# Fitting a minibinder to an acidic face of a Nocardioides DUF4259 protein

The binder covered an aspartate-rich helical surface on a DUF4259 domain-containing protein from Nocardioides, along with a tryptophan-bearing loop near the N-terminus and a second loop farther along the chain. The 70-residue minibinder met this surface with its first helix. All structures and binding changes here came from computational modelling, not measurement.

Target sequence: MSVWGTGAFENDEAAAWCDELDDHADPGDFAVRTLRTGDTPGRVVAAASWLAAGVPGVAEPVDGPSTPPITPDAETADAAVEALGAVLTDEPWFGQWADPAERAAARAYVRSVIETWETTIG

Starting binder: HLIHFETEEEREAAKKAAKKRYQQAKRALNKAIAEHIKENGPGVEVPDFVAEAESLLSEILEAWIIIHLN

The two are predicted to dock like this:
Amino acid sequence: MSVWGTGAFENDEAAAWCDELDDHADPGDFAVRTLRTGDTPGRVVAAASWLAAGVPGVAEPVDGPSTPPITPDAETADAAVEALGAVLTDEPWFGQWADPAERAAARAYVRSVIETWETTIG
Amino acid sequence: HLIHFETEEEREAAKKAAKKRYQQAKRALNKAIAEHIKENGPGVEVPDFVAEAESLLSEILEAWIIIHLN
């Protein structure tokens, strides 16, 4: 899998996910299903980040899908935290960043999305 | 020439499709720039090159939207 940055949408999995989301009749449902089906790490991070942008006060990513964010359901936060937690344990995913500083930044990005969702839970 | 839309729904769908293509091009450009820097080493200046490429793609996409929505 090709990665070119440490942000949510700077990898091939996330780019493909954005295209699928932008074509989907029910983008909110598609995003939540991504979280719940145990999808690949790039797709999970993309979905969790896009859904997080629907939370009041959270900035919309500039390089994400063209579909505007939506207000997430109350149960979405738990699904996002659980799915992102699994991503943090996926060593092959983070192994794509050969530079240790980039690898640390990729992990930190995932943790920052978790923190965003945990703030929503309270 | 301008595409005549029969309904507001058709016009809105065309706008969404154009924005999707713009976002796709932006992600593809960002990927290509990052790969270029990786191949050519740390001495390549990134901000000016990136800004110029993004500006050019935005102009092309906006021109397409104007032509097709007017």

At the outset, binder Lys20, Arg27 and Lys31 formed salt bridges with target Asp23, Asp19 and Asp12, respectively. Each mutant of the binder was built on, and compared with, the best design so far, called the baseline.

## Mutant 1

In p.His4Arg + p.Gln23Gly + p.Val46Thr + p.Ile65Arg, only Gln23 had steadily touched the target, hydrogen-bonding to the backbone of its Val62 and Gly64 and resting against its Ser66.

The change was predicted to hurt binding. Gly23 merely grazed target Ser66, although binder Lys19 gained a backbone hydrogen bond there. Losing the glutamine amide was a plausible cause, and glycine also tends to destabilize helices.

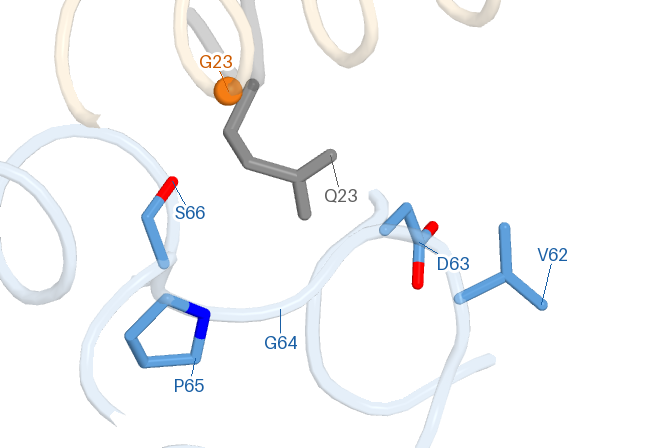
p.Gln23Gly beside target Val62 to Ser66, with the old side chain in gray, the new in orange and target residues in blue. Here and below, any dashes link polar atoms that lie close in one sampled model; the discussion ignores those that don't recur across predictions.

## Mutant 2

Next came p.Tyr22Lys + p.His36Asn + p.Leu61Val, affecting both binder helices at positions without stable target contacts.

This binder was predicted to underperform the baseline badly, and it could not be placed reliably on the target. Interface contacts did not explain this, though valine, a poor helix former, might have disturbed the second helix.

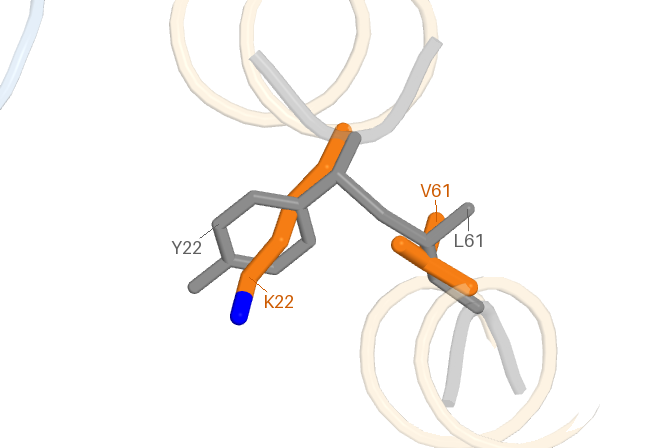
p.Tyr22Lys and p.Leu61Val overlaid on the baseline pose, with no target residue near enough to draw.

## Mutant 3

The set p.Ile3Leu + p.His4Arg + p.Gln23Asn altered two loop residues outside the interface and shortened Gln23, which bonded to the backbone of target Val62 and Gly64.

In silico, affinity declined relative to the baseline, and the binding geometry was uncertain. Asparagine kept the amide with less reach, but its effect could not be separated from the loop mutations.

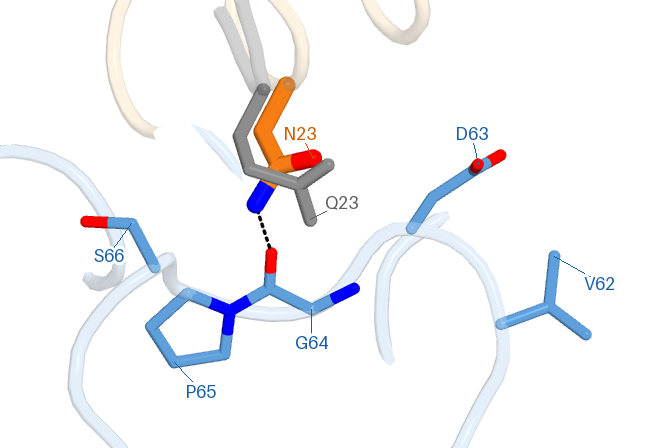
p.Gln23Asn next to target Val62 to Ser66.

## Mutant 4

In p.Gln23Met + p.Gln24Asn + p.Lys26Arg + p.Lys31Asp, Gln23 and Lys26 had bonded to the target's loop backbone, Gln24 to target Asp19, and Lys31 had paired with target Asp12 while lying against target Trp4.

I'd call this a heavy loser for predicted binding. No dependable pose emerged. Binder Asp31 would have faced a like charge, and Met23 lacked the hydrogen-bonding amide, so either could have contributed.

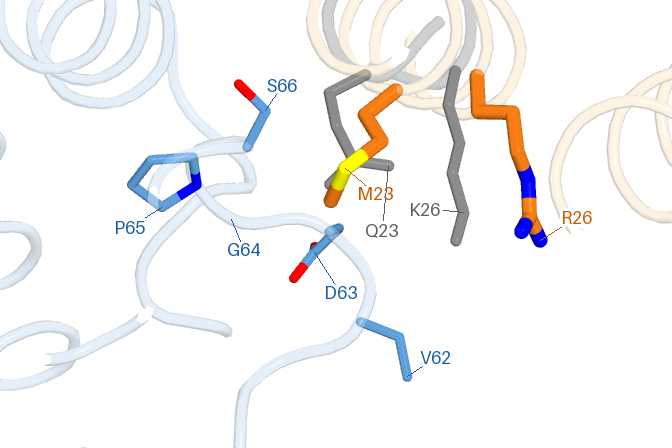
p.Gln23Met and p.Lys26Arg overlaid on the baseline pose near target Val62 to Ser66.

## Mutant 5

With p.Lys16Tyr + p.Lys20Asp + p.Gln23Arg + p.Lys26Ile, the mutations reached Lys20, the partner of target Asp22 and Asp23, and the loop-binding Gln23 and Lys26. Lys16 had only brushed target Ser66.

As modelled, the binder now bound much less readily, with no trustworthy placement. Removing three lysines and putting a carboxylate beside target aspartates probably spoiled the charge match.

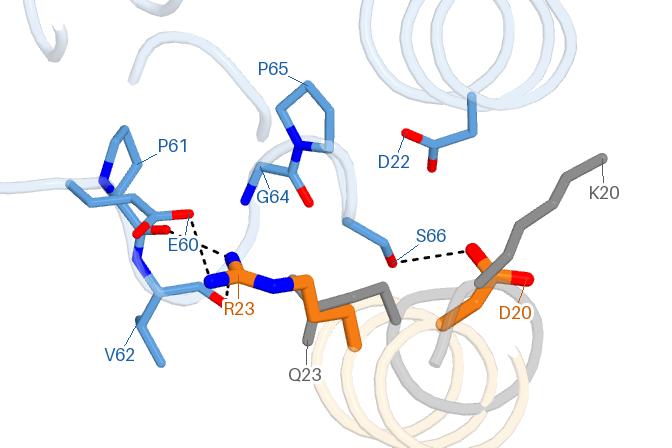
p.Gln23Arg and p.Lys20Asp with target Asp22 and loop residues including Val62, Gly64 and Ser66.

## Mutant 6

Of the residues replaced in p.Lys31Arg + p.Val46Thr + p.Asp48Glu, only Lys31 had engaged the target, through its Trp4 and Asp12.

The change was predicted to help binding greatly, and all three mutations entered the baseline. Arg31 kept both contacts and added a hydrogen bond to the backbone of target Met1. Binder Lys26 and Asn30 picked up target Asp63, while binder Lys19 stopped packing against target Ser66 and binder Gln23 released target Val62.

Arginine's flat guanidinium can lie against an aromatic ring while donating hydrogen bonds, which made it the likeliest contributor. It was not tested alone, although Thr46 and Glu48 stayed clear of the target.

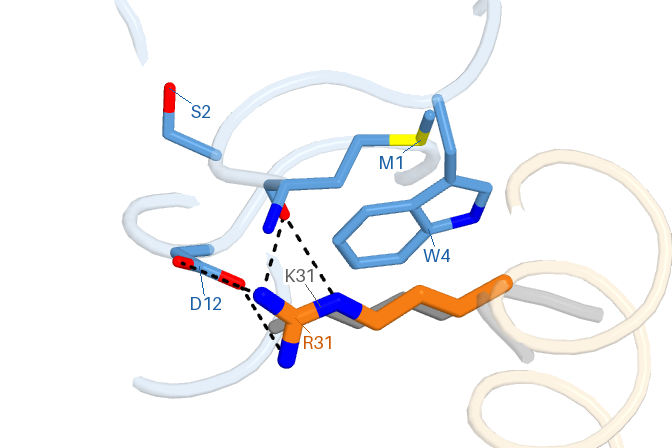
p.Lys31Arg among target Met1, Ser2, Trp4 and Asp12.

## Mutant 7

In p.Gln23Arg + p.Lys26Phe + p.Asn30Met + p.Ala34Glu, Gln23 had bonded to target Gly64, Lys26 and Asn30 to target Asp63, and Ala34 had sat against target Trp4.

This binder was expected to fall far short of the baseline, and its position was unresolved. Phenylalanine and methionine could not replace the polar bonds to target Asp63, and glutamate probably suited the tryptophan surface poorly.

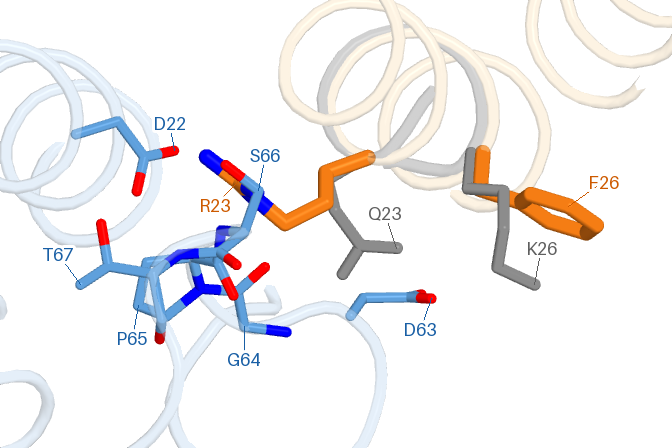
p.Gln23Arg and p.Lys26Phe overlaid on the baseline pose near target Asp22 and Asp63 to Thr67.

## Mutant 8

The set p.Gln24Lys + p.Arg27Leu + p.Glu35Ile included Arg27, which paired with target Asp19, packed against target Ala15, Cys18 and Asp63, and bonded to the backbone of target Asp63 and Gly64. Gln24 had also held target Asp19, and Glu35 had skimmed target Met1.

Computed affinity dropped steeply relative to the baseline, without a credible pose. Leucine offered neither the charge nor the hydrogen bonds with which arginine had joined the target's helix and loop, a likely liability.

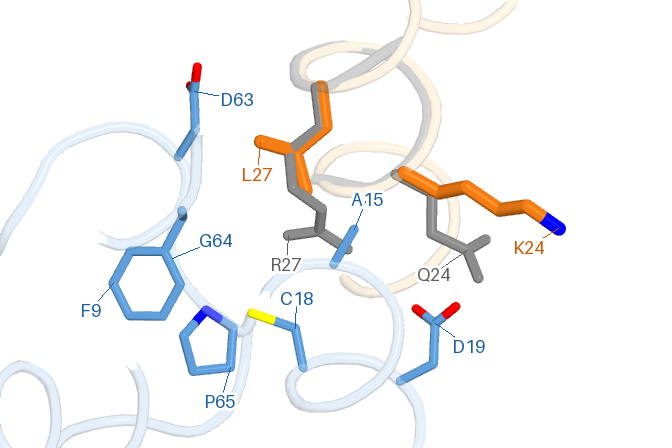
p.Arg27Leu and p.Gln24Lys overlaid on the baseline pose near target Ala15, Cys18, Asp19 and Gly64.

## Mutant 9

Next, p.Gln24Lys + p.Arg27Trp + p.Arg31Asn replaced Gln24 and Arg27, the partners of target Asp19, and Arg31, the partner of target Met1, Trp4 and Asp12.

I'd rate this a severe loss for predicted binding. The model found no convincing arrangement. Neither tryptophan nor asparagine could keep the arginine salt bridges, though Lys24, shared with mutant 8, also remained a suspect.

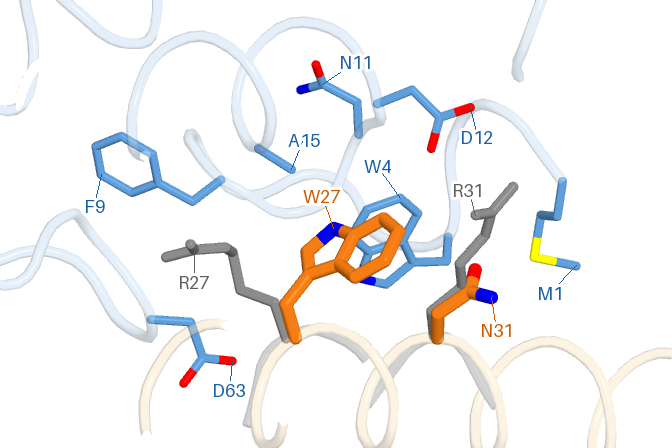
p.Arg27Trp and p.Arg31Asn overlaid on the baseline pose near target Trp4, Phe9, Asp12 and Ala15.

## Mutant 10

In p.Tyr22Lys + p.Glu35Arg + p.His36Asn + p.Glu45Leu, Glu35 had lightly touched target Met1, and the others had no steady contact.

The binder was now predicted to bind more readily, and all four mutations were carried forward. Arg35 packed against target Met1, while binder Lys26 lost its salt bridge to target Asp63. The new packing may have helped, as may a more positive overall charge opposite an acidic target. That Lys22 and Asn36 were tolerated here pointed to p.Leu61Val as the trouble in mutant 2.

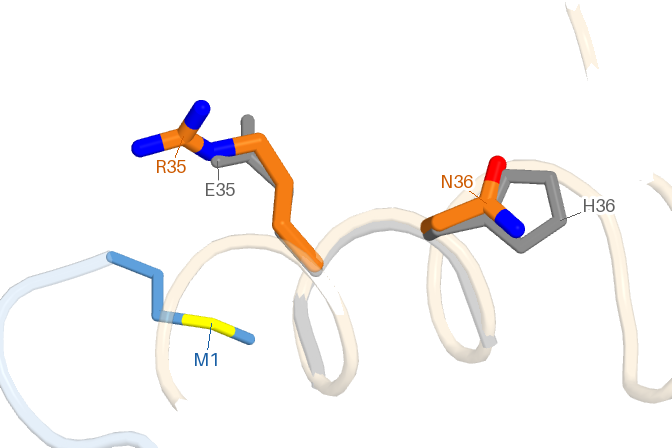
p.Glu35Arg and p.His36Asn with target Met1.

## Mutant 11

The mutations p.Gln23His + p.Arg31Lys + p.Ala34Ile changed Gln23, at target Gly64 and Ser66, and Arg31 and Ala34, both against target Trp4.

The change was predicted to hurt binding severely, leaving the pose in doubt. Lysine had fitted position 31 in the starting design, so the histidine ring or the branched isoleucine seemed likelier to have disrupted the fit.

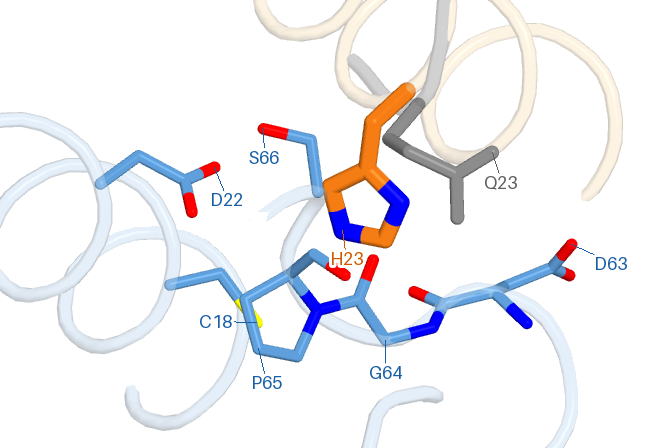
p.Gln23His overlaid on the baseline pose near target Cys18, Asp22 and Asp63 to Ser66.

## Mutant 12

In p.Gln23Asp + p.Lys26Glu + p.Arg31Lys + p.Lys38Ile, Gln23 had held target Gly64, Lys26 had grazed target Asp63, Arg31 had paired with target Asp12, and Lys38 had leaned on target Met1.

This binder trailed the baseline by a wide predicted margin and had no well-defined placement. The new carboxylates near target Asp63 were probably repelled.

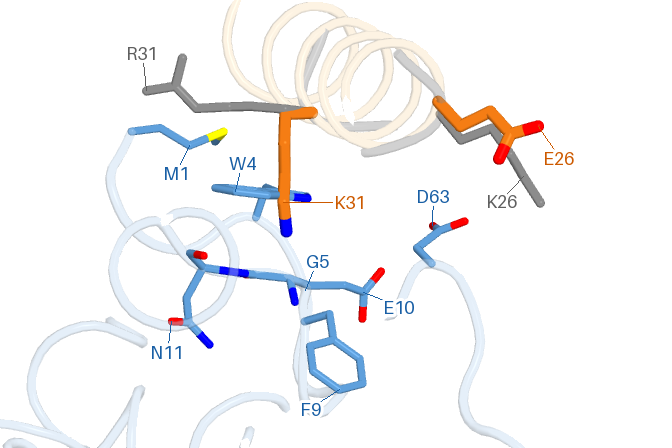
p.Arg31Lys and p.Lys26Glu overlaid on the baseline pose near target Met1, Trp4, Glu10 and Asp63.

## Mutant 13

The set p.Ala13Glu + p.Asn30Lys + p.Arg31Lys replaced Ala13, outside the interface, Asn30, bonded to target Asp63, and Arg31, at target Met1, Trp4 and Asp12.

In silico, affinity fell far below the baseline's, with no secure pose. The contacts gave little explanation, since both lysines looked compatible with the nearby target aspartates.

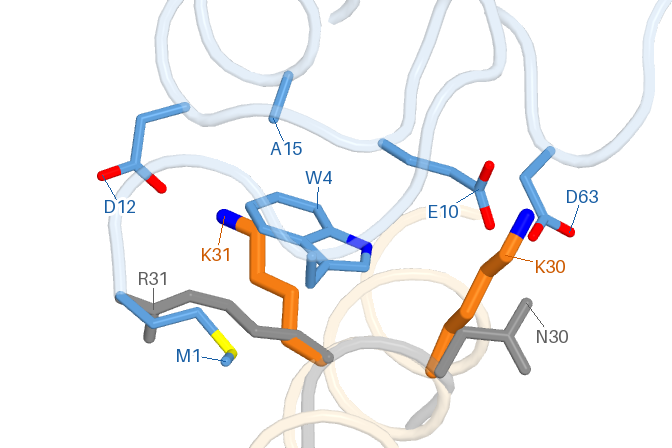
p.Arg31Lys and p.Asn30Lys overlaid on the baseline pose near target Trp4, Asp12 and Asp63.

## Mutant 14

With p.Gln23Tyr + p.Arg31Glu + p.Lys38Phe, the affected contacts were those of Gln23 with target Gly64 and Ser66, Arg31 with target Met1, Trp4 and Asp12, and Lys38 with target Met1.

I'd count this a major setback for modelled binding. Its orientation remained unsettled. Glu31 reversed the charge facing target Asp12, echoing mutant 4, and tyrosine may have crowded the target loop.

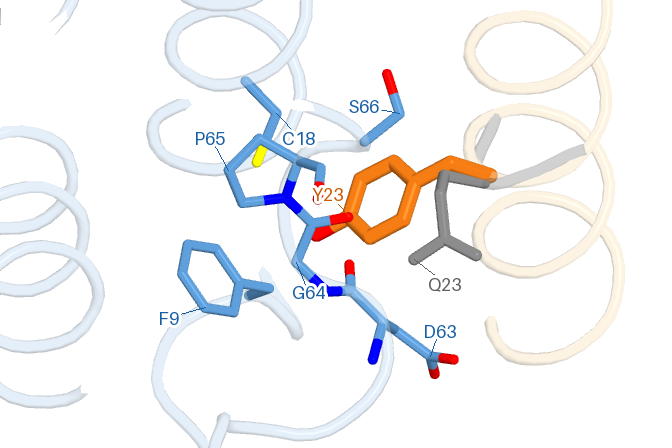
p.Gln23Tyr overlaid on the baseline pose near target Phe9, Cys18 and Asp63 to Ser66.

## Mutant 15

In p.Gln23Asn + p.Asn30Lys + p.Arg31Lys + p.Arg35Gln, the old residues had bonded to target Gly64, Asp63 and Asp12 and packed against target Met1, respectively.

The binder was predicted to bind about as before, and the baseline stayed. Asn23, Lys31 and Gln35 preserved their predecessors' contacts, while binder Lys30 and Lys26 formed salt bridges with target Asp63. Similar chemistry apparently sufficed.

Asn23 was therefore tolerable in this setting, unlike in mutant 3, and arginine was not essential at 31. Suspicion for mutant 13 shifted toward p.Ala13Glu, although the other mutations here might have compensated for the lysines.

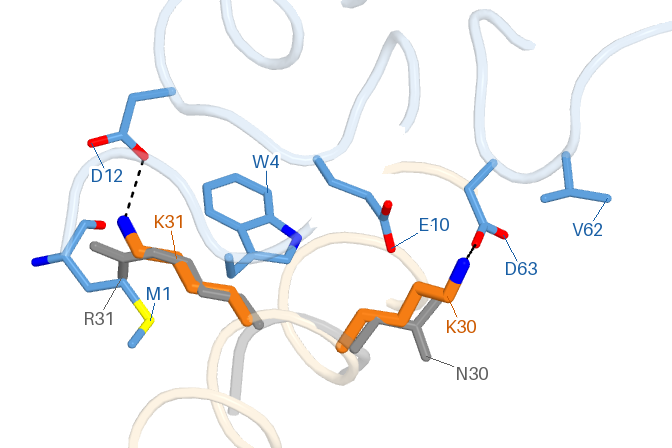
p.Arg31Lys and p.Asn30Lys among target Met1, Trp4, Asp12 and Asp63.

## Mutant 16

The set p.Gln23Met + p.Asn30Gln + p.Arg31Tyr + p.Arg35Glu revisited the same positions, which held the target's Gly64, Asp63, Asp12 and Met1.

The change was predicted to weaken binding sharply, and no reliable complex formed. Unlike mutant 15, it kept neither an amide at 23 nor a positive charge at 31, which plausibly explained the difference.

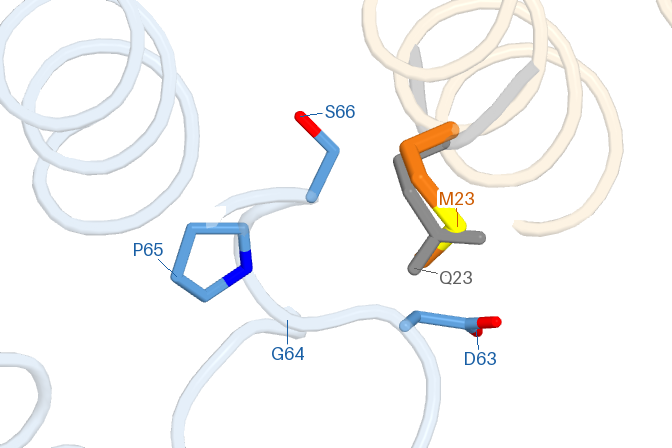
p.Gln23Met overlaid on the baseline pose near target Asp63 to Ser66.

## Mutant 17

In p.Lys16Leu + p.Lys20Leu + p.Lys26Val + p.Ala34Leu, Lys20 had lain against target Asp19 and Asp22 and paired with target Asp23. Lys16 and Lys26 had brushed target Asp22 and Asp63, respectively, and Ala34 had met target Trp4.

This binder was computed to underperform the baseline heavily, with an ambiguous pose. Hydrophobic side chains could not compensate the target's carboxylates, and Leu34 may have been too large.

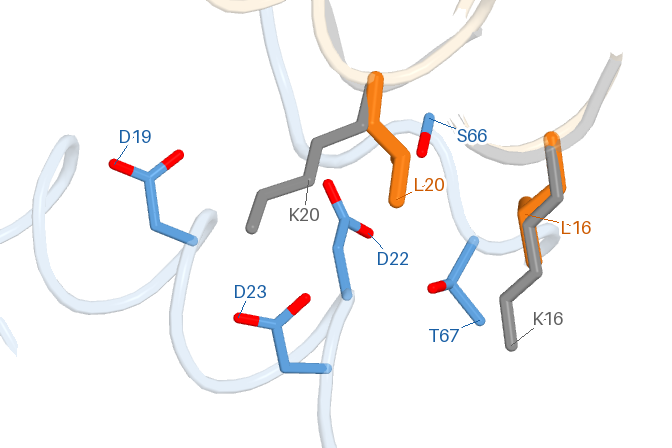
p.Lys20Leu and p.Lys16Leu overlaid on the baseline pose near target Asp19, Asp22 and Asp23.

## Mutant 18

The mutations p.Lys16Ala + p.Asn30Ile + p.Ala34Phe replaced Lys16, at the edge of target Asp22, Asn30, bonded to target Asp63, and Ala34, against target Trp4.

Predicted affinity declined greatly relative to the baseline. Ile30 and Phe34 both packed against target Trp4, Ala16 made no steady contact, and the binder shifted. Binder Gln23 lost its bond to target Gly64, binder Gln24 switched from target Asp19 to Asp23, and binder Arg27 gained a salt bridge to target Asp22. Extra bulk at the tryptophan seemed to have pushed the helix out of register.

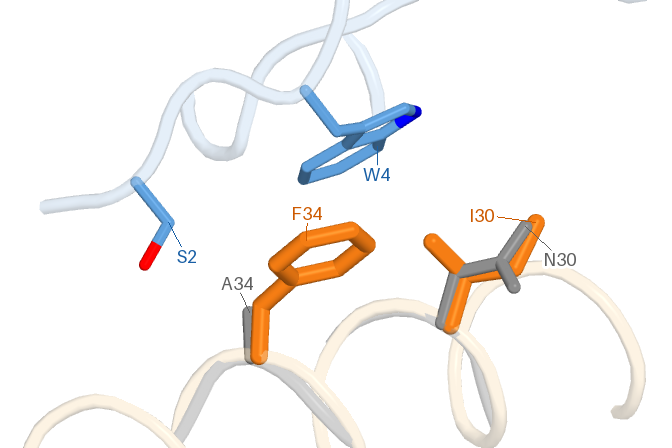
p.Ala34Phe and p.Asn30Ile near target Ser2 and Trp4, with the old binder overlaid on the new pose.

## What the target wanted

Mutant 10 was the best design overall, with a confidently modelled interface and far better predicted binding than the start. It carried p.Tyr22Lys + p.Lys31Arg + p.Glu35Arg + p.His36Asn + p.Glu45Leu + p.Val46Thr + p.Asp48Glu.

Final binder: HLIHFETEEEREAAKKAAKKRKQQAKRALNRAIARNIKENGPGVLTPEFVAEAESLLSEILEAWIIIHLN

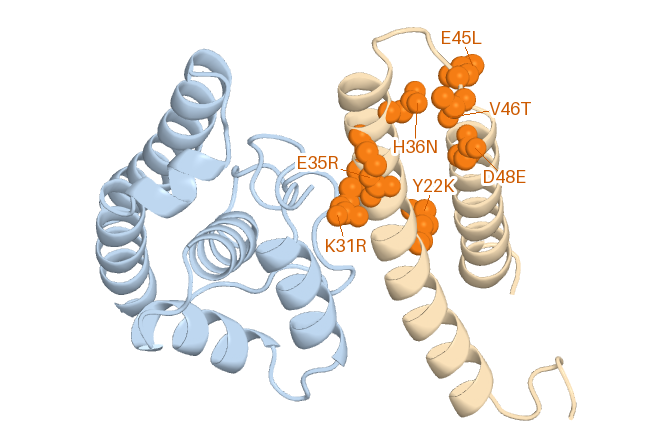
The final complex, with the target in pale blue, the binder in pale orange and side chains differing from the start as orange spheres.

The predictions favored a helix presenting long, positive side chains to the target's aspartates: binder Lys20 at target Asp23, Arg27 at target Asp19 and the loop backbone, and arginine or lysine at 31 by target Trp4 and Asp12. Between these, they favored an amide at binder 23 for target Gly64, Gln24 for target Asp19, and asparagine or lysine at 30 for target Asp63. Small Ala34 suited target Trp4, while binder Lys38 and arginine or glutamine at 35 covered target Met1.

They disfavored acidic or hydrophobic replacements for the binder's salt-bridging residues, losing the amide at 23, and added bulk at 34. Because mutations always came in groups, these preferences remained inferences about individual positions.